The target is a DUF1801 domain-containing protein from Bacteroidota.

Target sequence: MPVTTETKEKIMASVKKILKQYAPPLVQKKTEGAMGYELMGNVEAAYGYKKELVPGMYFASTVIRKDSVAFYFFPTYMNAKEFLAVAPNTYKCLKGKTCFHFKKPEDVNEKELNAMMKKGIEYYKKQGWIK

Starting binder: DEEEEAELLGELEQNRRQLNYLEFRIRKDKKASKATKDLVLKKIAAGEDIIEAKGGDTAEKVARVSSLVEQAEKAMQ

A model of the two together, with the target as the first chain:
Amino acid sequence: MPVTTETKEKIMASVKKILKQYAPPLVQKKTEGAMGYELMGNVEAAYGYKKELVPGMYFASTVIRKDSVAFYFFPTYMNAKEFLAVAPNTYKCLKGKTCFHFKKPEDVNEKELNAMMKKGIEYYKKQGWIK
Amino acid sequence: DEEEEAELLGELEQNRRQLNYLEFRIRKDKKASKATKDLVLKKIAAGEDIIEAKGGDTAEKVARVSSLVEQAEKAMQ
């Protein structure tokens, strides 16, 4: 069955409510693009092969898609085993390497998302991407 | 359609972020040989060139860059 617009909006609101609790220290990207609501680290960095300066290293984003709410969470690419351990139910929604697809309100596990955010921030602090 | 293109652009952006992280890792890798570092950095540069190219089919770019990401990951192992 298709995911309704109303359901996607409820999921999006739930994810954003959780993510906003971590900005600060994360910084919201001012211009929303294809990745919707986006958070980054708070330390300016040289990014990519061409070393372009960016205000922070990408952390996570959430965006409404056709059949889901996509939650992109980059720290899981850095160490998938650690995040699976703290968020086993959320990981059932993982597609590919960094994208979780939420289709029902109960897919948004608040306890696990908070654990993911806290551990991801620990990782970014170790890298010097959050101070 | 517009939604499909938006999803592909999102995937391409994740590819870009993966390439950036792999570059960060390989430049800090004190155990990797010069040959390994050179190979990995070539794959990363090729991927970024594909992403930065104007025009072209987004799905093809995603497939090509995803392949380069995987090649870089394997070379680092």

Every structure and binding effect described here is computed, and none has been measured.

What happens when the binder takes R17Y and Y21L together? In its first helix, R17 forms a salt bridge with target E38 and lies against Y58 and F74, while binder Y21 nestles among target F74, Y77, M78 and W129.

Prediction: The pair ranks far lower than the start, which remains the running best. Y17 keeps both aromatic neighbors and hydrogen-bonds to E38, but L21 misses W129, the binder shifts, and its E23 loses a salt bridge to target K51. Leucine may be too small here, though neither replacement is isolated.

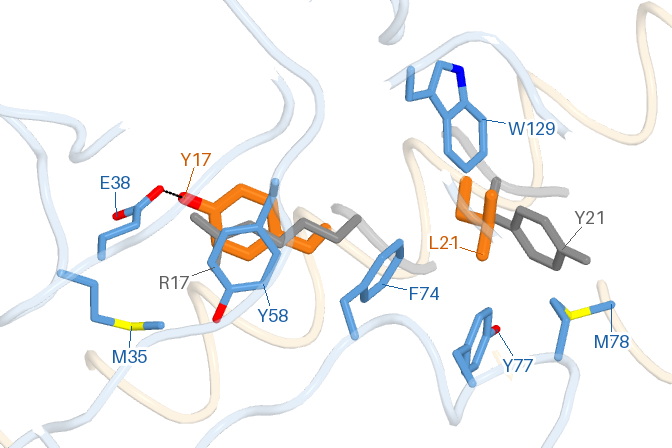
R17Y and Y21L near target E38, F74 and W129, with old side chains gray, new ones orange and target residues blue. In every panel, a dashed line is a polar contact in that particular model; the text follows the consensus of the predictions, so the two can differ.

How does E73R fare in the binder's third helix? E73 rests against target Y77, hydrogen-bonds to it and forms a salt bridge with K97.

Prediction: Computed affinity falls. R73 still touches Y77 but loses the hydrogen bond and probably repels K97, which now pairs with binder E70.

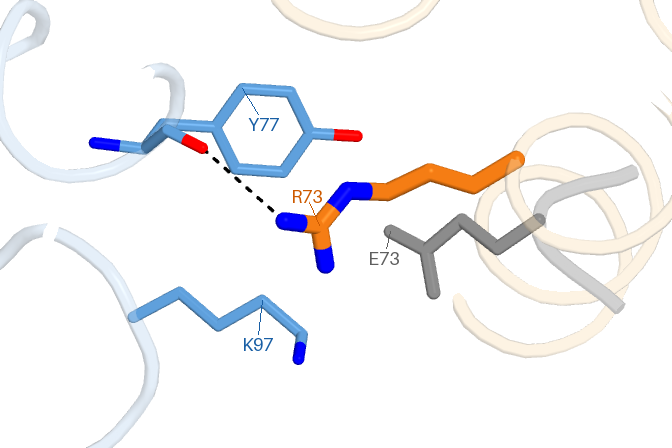
E73R beside target Y77 and K97.

What about E7R in the first helix, where the glutamate lies against target R65?

Prediction: This step scores far below the running best. The binder docks differently, with R7 near target K51 and its backbone hydrogen-bonded to that of G48. Repulsion from R65 may destabilize the original arrangement.

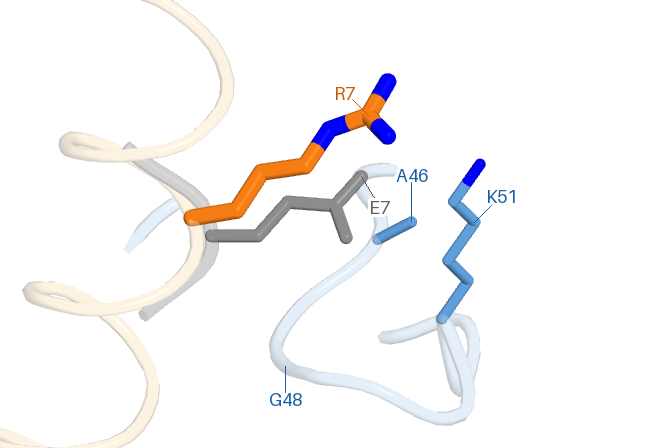
E7R near target A46, G48 and K51, with the old binder laid onto the new pose.

Suppose E7R comes with Y21W, changing both the contact with target R65 and the ring among target F74, Y77, M78 and W129. What follows?

Prediction: The calculation strongly disfavors the pair and cannot place the binder reliably. E7R is damaging enough alone that this says little about tryptophan.

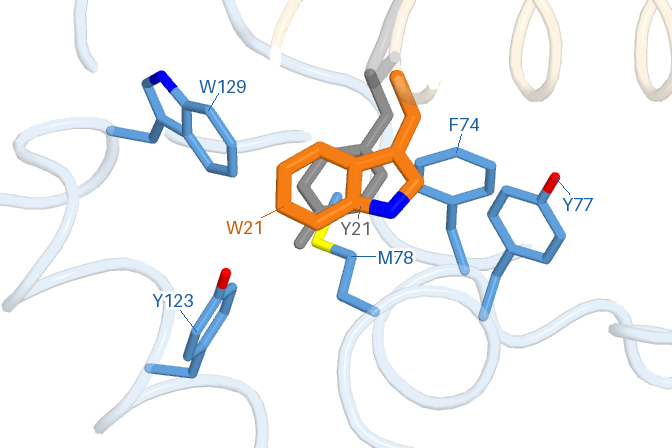
Y21W among target F74, Y77, M78 and W129.

What do E7L and E48K do together? Binder E7 neighbors target R65, and E48, in the binder's second helix, leans on target Y49.

Prediction: Modelled affinity falls steeply, and no dependable binding geometry emerges. Losing two negative charges and adding a positive one may suit the target's basic loops poorly, but the replacements cannot be judged separately.

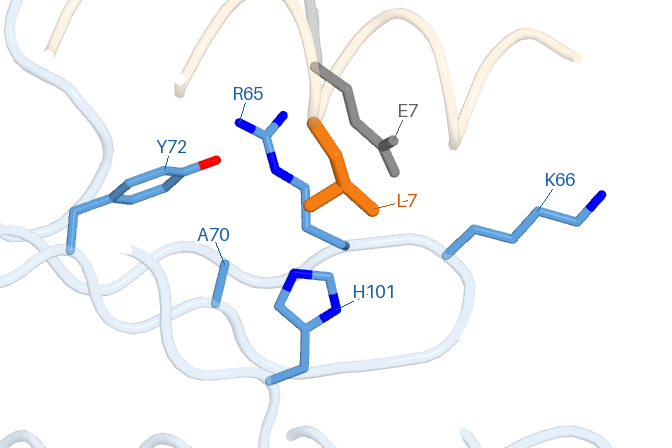
E7L with target R65, K66 and Y72.

Where does E11A land? This first-helix glutamate grazes target Y72.

Prediction: It underperforms in silico. A11 has no lasting contact with the target, while binder F24 gains one with target Y47. These contacts do not explain the decline.

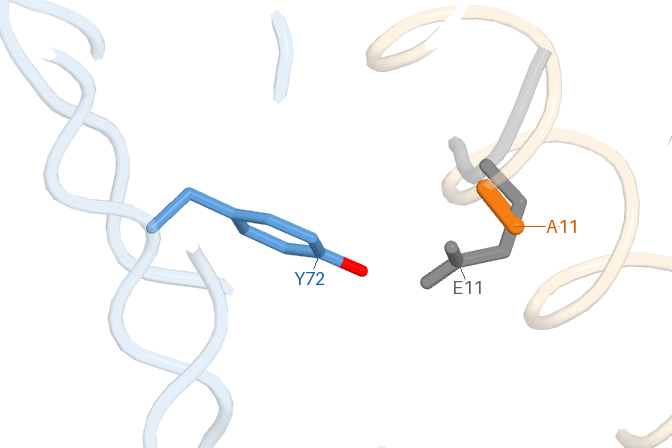
E11A beside target Y72.

And E52R, where the second-helix glutamate just brushes target K50?

Prediction: The ranking is essentially unchanged, and the replacement is not kept. R52 sits near the like charge of K50, but two flexible side chains can perhaps accommodate each other.

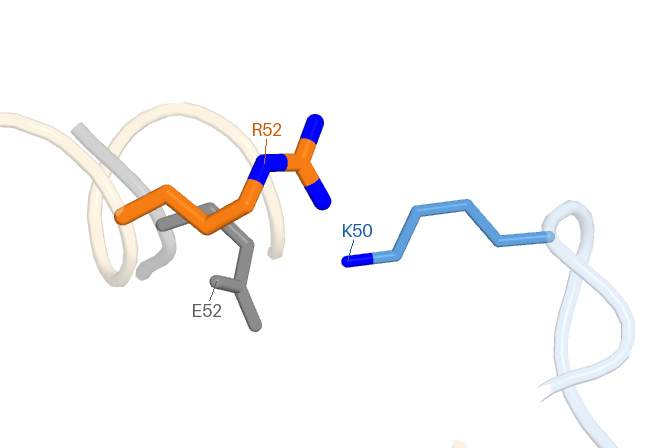
E52R beside target K50.

What comes of combining Y21L with L22Y? Binder Y21 contacts target F74, Y77, M78 and W129, while its neighbor L22 only skims Y77.

Prediction: The variant ranks far lower, with no trustworthy placement on the target. Both variants containing Y21L do badly, suggesting that the ring matters at position 21, although each carries another replacement.

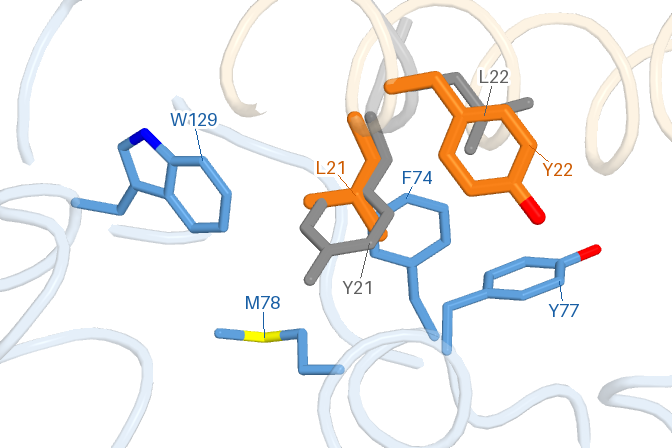
Y21L and L22Y with target F74, Y77, M78 and W129.

What does the extra methylene of N20Q do? In the first helix, N20 lies along target Y47 and G48 and hydrogen-bonds to the G48 backbone.

Prediction: Computed affinity holds about level, and the running best stands. Q20 makes no persistent target contact, and binder E23 loses its salt bridge with target K51, so these interactions may contribute little overall.

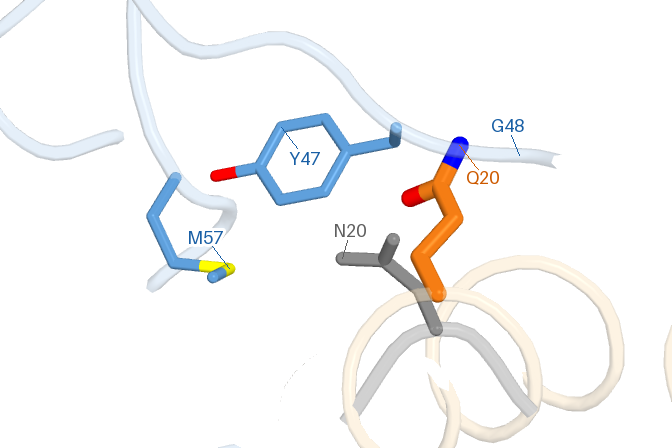
N20Q near target Y47, G48 and M57.

How does E73Q compare, putting a neutral amide where the binder's glutamate engages target Y77 and K97?

Prediction: It scores below the running best. Q73 preserves the contact and hydrogen bond with Y77 but loses the salt bridge to K97, which points to the value of the negative charge.

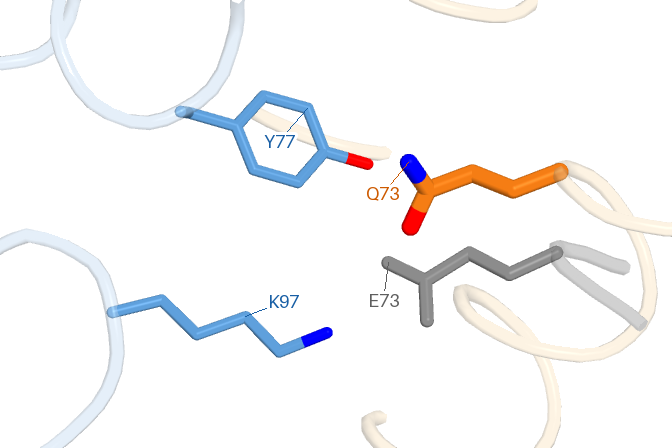
E73Q beside target Y77 and K97.

What if the first helix takes Q14R and Q18E? Binder Q14 touches target M35 and Y72 and hydrogen-bonds to T98, while binder Q18 lies against target F74 and Y77.

Prediction: The pair underperforms badly in silico, leaving the binder's position uncertain. Burying charges against this largely aromatic surface may be costly, though either replacement could be responsible.

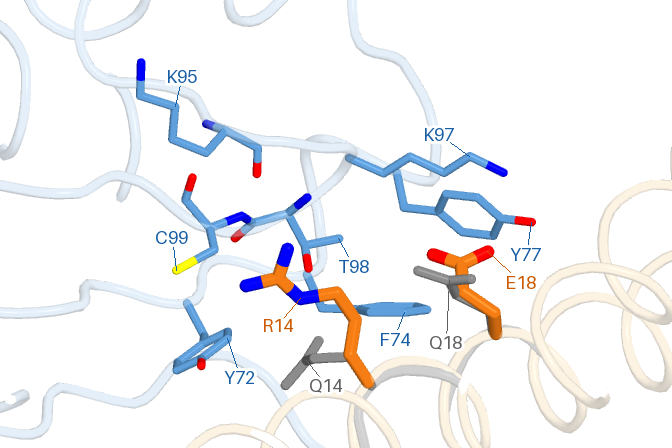
Q14R and Q18E laid onto the earlier design's pose, near target Y72, F74, Y77 and T98.

What is the effect of F24N, at a first-helix ring that rests on target W129?

Prediction: The calculation disfavors it. N24 makes only glancing contact with target A46, M57 and W129. A small polar amide probably covers the tryptophan less well than phenylalanine does.

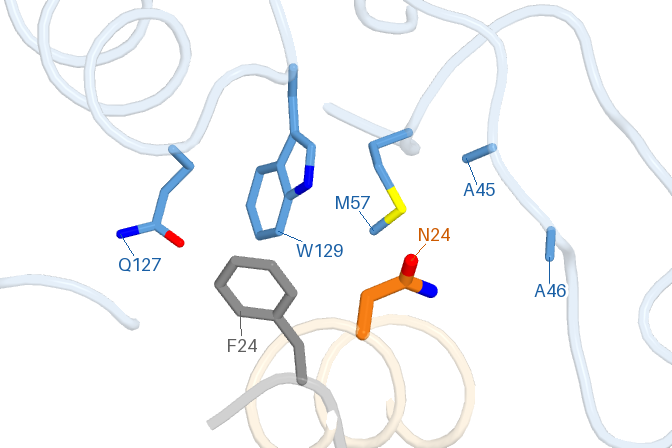
F24N near target A46, M57 and W129.

How does N20Q fare alongside E23L? Binder N20 meets target Y47 and G48. A helical turn away, E23 touches target Y49, hydrogen-bonds to its backbone and forms a salt bridge with K51.

Prediction: Modelled affinity rises, and this becomes the running best. Q20 touches Y47, and L23 settles against G48 and Y49. Since N20Q alone is neutral, the likely source is leucine, whose nonpolar contact may be worth more than glutamate's polar bonds.

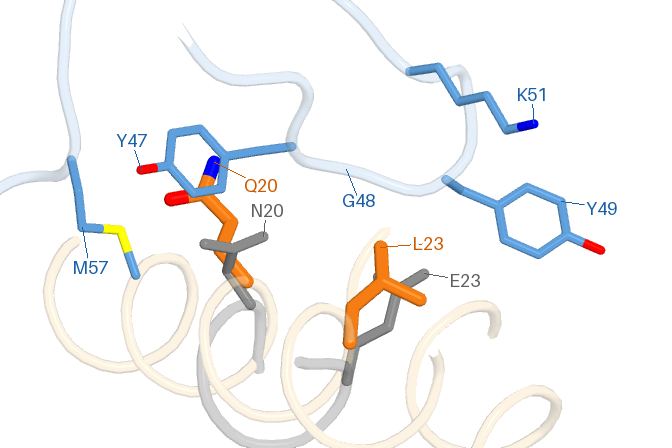
E23L and N20Q along target Y47, G48, Y49 and K51.

With L23 in place, what does the reversal Q20N do to a residue now touching target Y47?

Prediction: It outperforms the running best in silico and is carried forward. N20 keeps Y47 and regains the hydrogen bond to G48, perhaps because the shorter amide fits this loop better. Binder R16 also reaches Y47, while binder Q14 and R17 lose polar bonds to target Y58 and E38, respectively. Only E23L now differs from the start, which isolates its benefit.

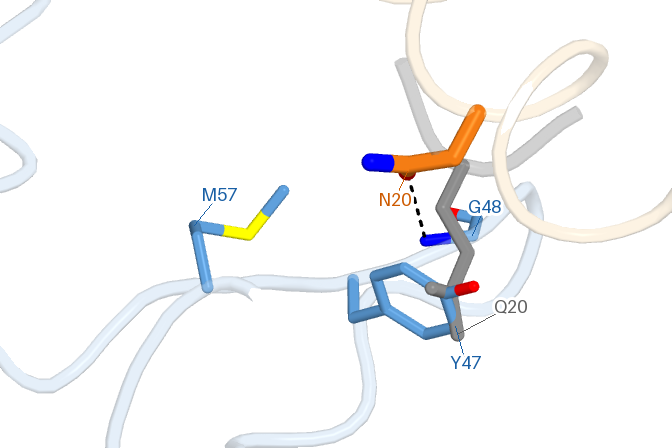
Q20N near target Y47, G48 and M57.

What about N20F, which puts a ring where asparagine touches target Y47 and bonds to the G48 backbone?

Prediction: Computed affinity falls sharply. F20 contacts target Y47 and M57, and binder R17 recovers its salt bridge with target E38. The ring cannot make the hydrogen bond, but glutamine lacks it too at less cost, so bulk or lost polarity probably contributes.

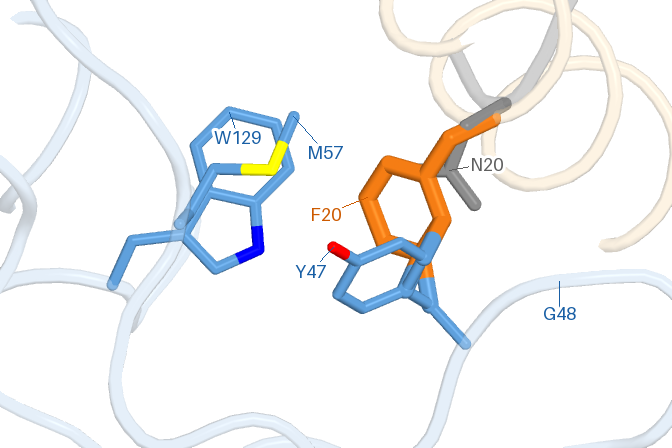
N20F with target Y47, G48, M57 and W129.

Where does R17I rank, given that the binder's arginine currently lies against target Y58 and F74?

Prediction: It comes out about even and is not adopted. I17 keeps both contacts, suggesting that they need no charge. Hydrogen bonds appear from the binder's A6 backbone to target R65 and from its Q14 to target Y58, without a net gain.

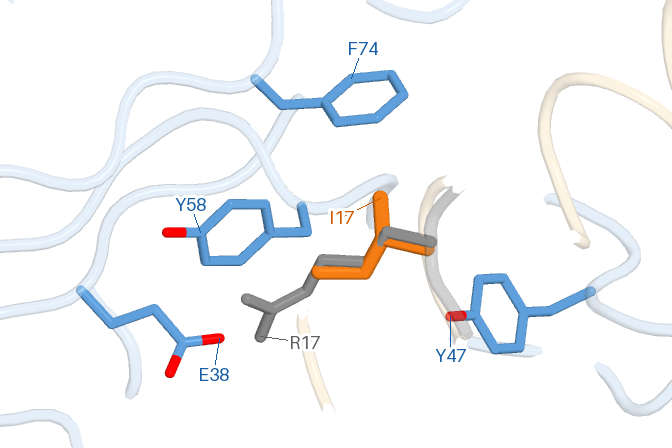
R17I near target E38, Y58 and F74.

What follows from E11Q, at a binder position with no stable target contact in the running best?

Prediction: Expected affinity stays much the same, so E11 remains. Q11 likewise finds no regular partner, though the binder's A6 backbone bonds to target R65. Given the earlier alanine result, a longer polar side chain may be preferable, for reasons the contacts do not reveal.

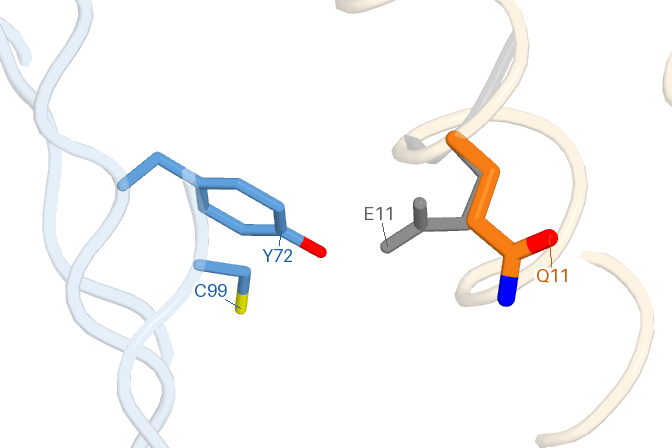
E11Q near target Y72 and C99.

How does R17Q do, with an amide replacing the binder's arginine against target Y58 and F74?

Prediction: It scores above the running best and takes its place. Q17 retains both aromatic contacts. Binder A6 and Q14 gain hydrogen bonds to target R65 and Y58, and binder Q18 meets F74, while binder R16 leaves target Y47 and binder N20 loses its bond to G48. Isoleucine brings the same new hydrogen bonds without improvement, so glutamine's polarity or shape may make the difference.

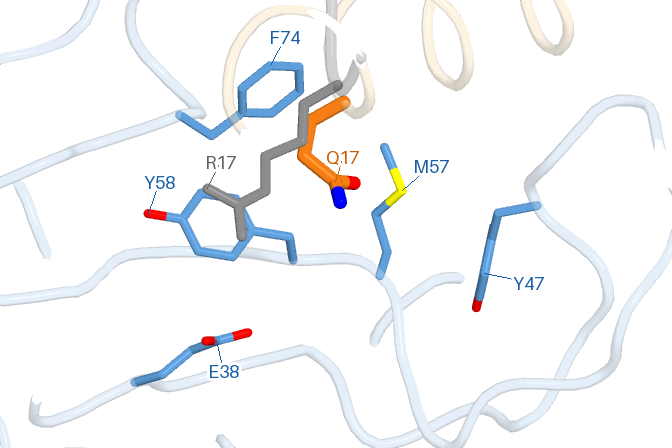
R17Q near target E38, Y47, Y58 and F74.

What happens with E73Y, where the binder's glutamate hydrogen-bonds to target Y77 and pairs with K97?

Prediction: The calculation strongly disfavors it. Y73 scarcely reaches Y77 and makes neither bond. First-helix contacts form with target M35 and Y47, but binder I44 and E48 lose interactions with target Y49 and K50, respectively. The missing charge probably hurts, and the bulky ring may add to the cost.

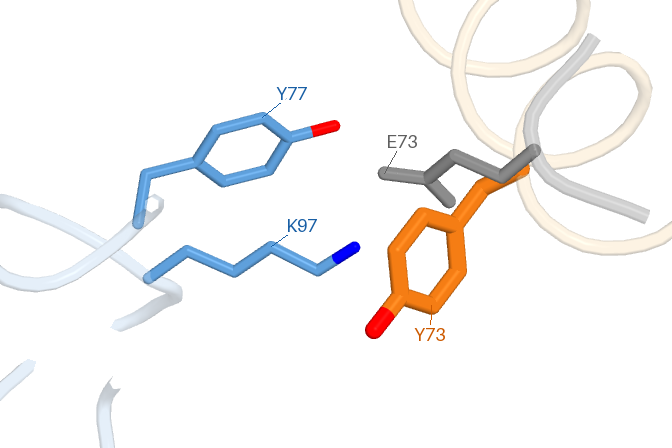
E73Y beside target Y77 and K97.

The best design overall carries R17Q and E23L and ranks far higher than the start in predicted affinity: DEEEEAELLGELEQNRQQLNYLLFRIRKDKKASKATKDLVLKKIAAGEDIIEAKGGDTAEKVARVSSLVEQAEKAMQ

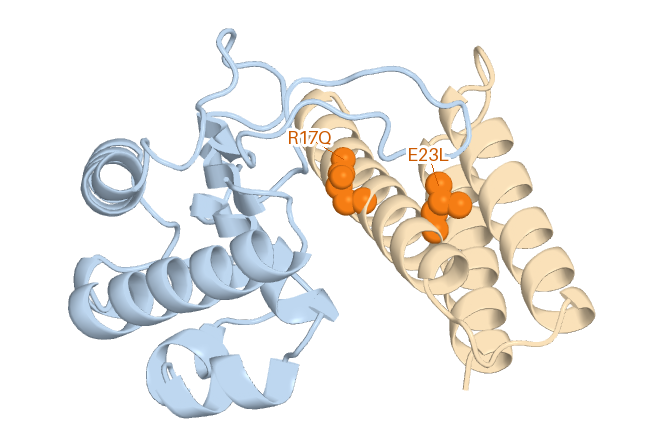
The whole final complex, with the target pale blue, the binder pale orange and the side chains from R17Q and E23L as orange spheres.

What, then, does this target want from a binder? The predictions favor a first helix that presents uncharged side chains to the target's aromatic surface. Aromatic Y21 sits among target F74, Y77, M78 and W129, and binder F24 adds a second ring against W129. Leucine is favored over glutamate at binder position 23, against target G48 and Y49. Around these, amides do well: glutamine at 17, compact asparagine at 20, and probably the glutamines at 14 and 18, which are tested only together.

The calculations also favor acidic binder residues facing certain basic ones on the target, most clearly E73 by target K97 and probably E7, which starts beside target R65. They argue against arginine at binder position 7, losing the charge at 73, phenylalanine at 20, and shrinking to alanine at 11 or asparagine at 24. Leucine at 21 also looks unfavorable, though that evidence comes only from paired replacements.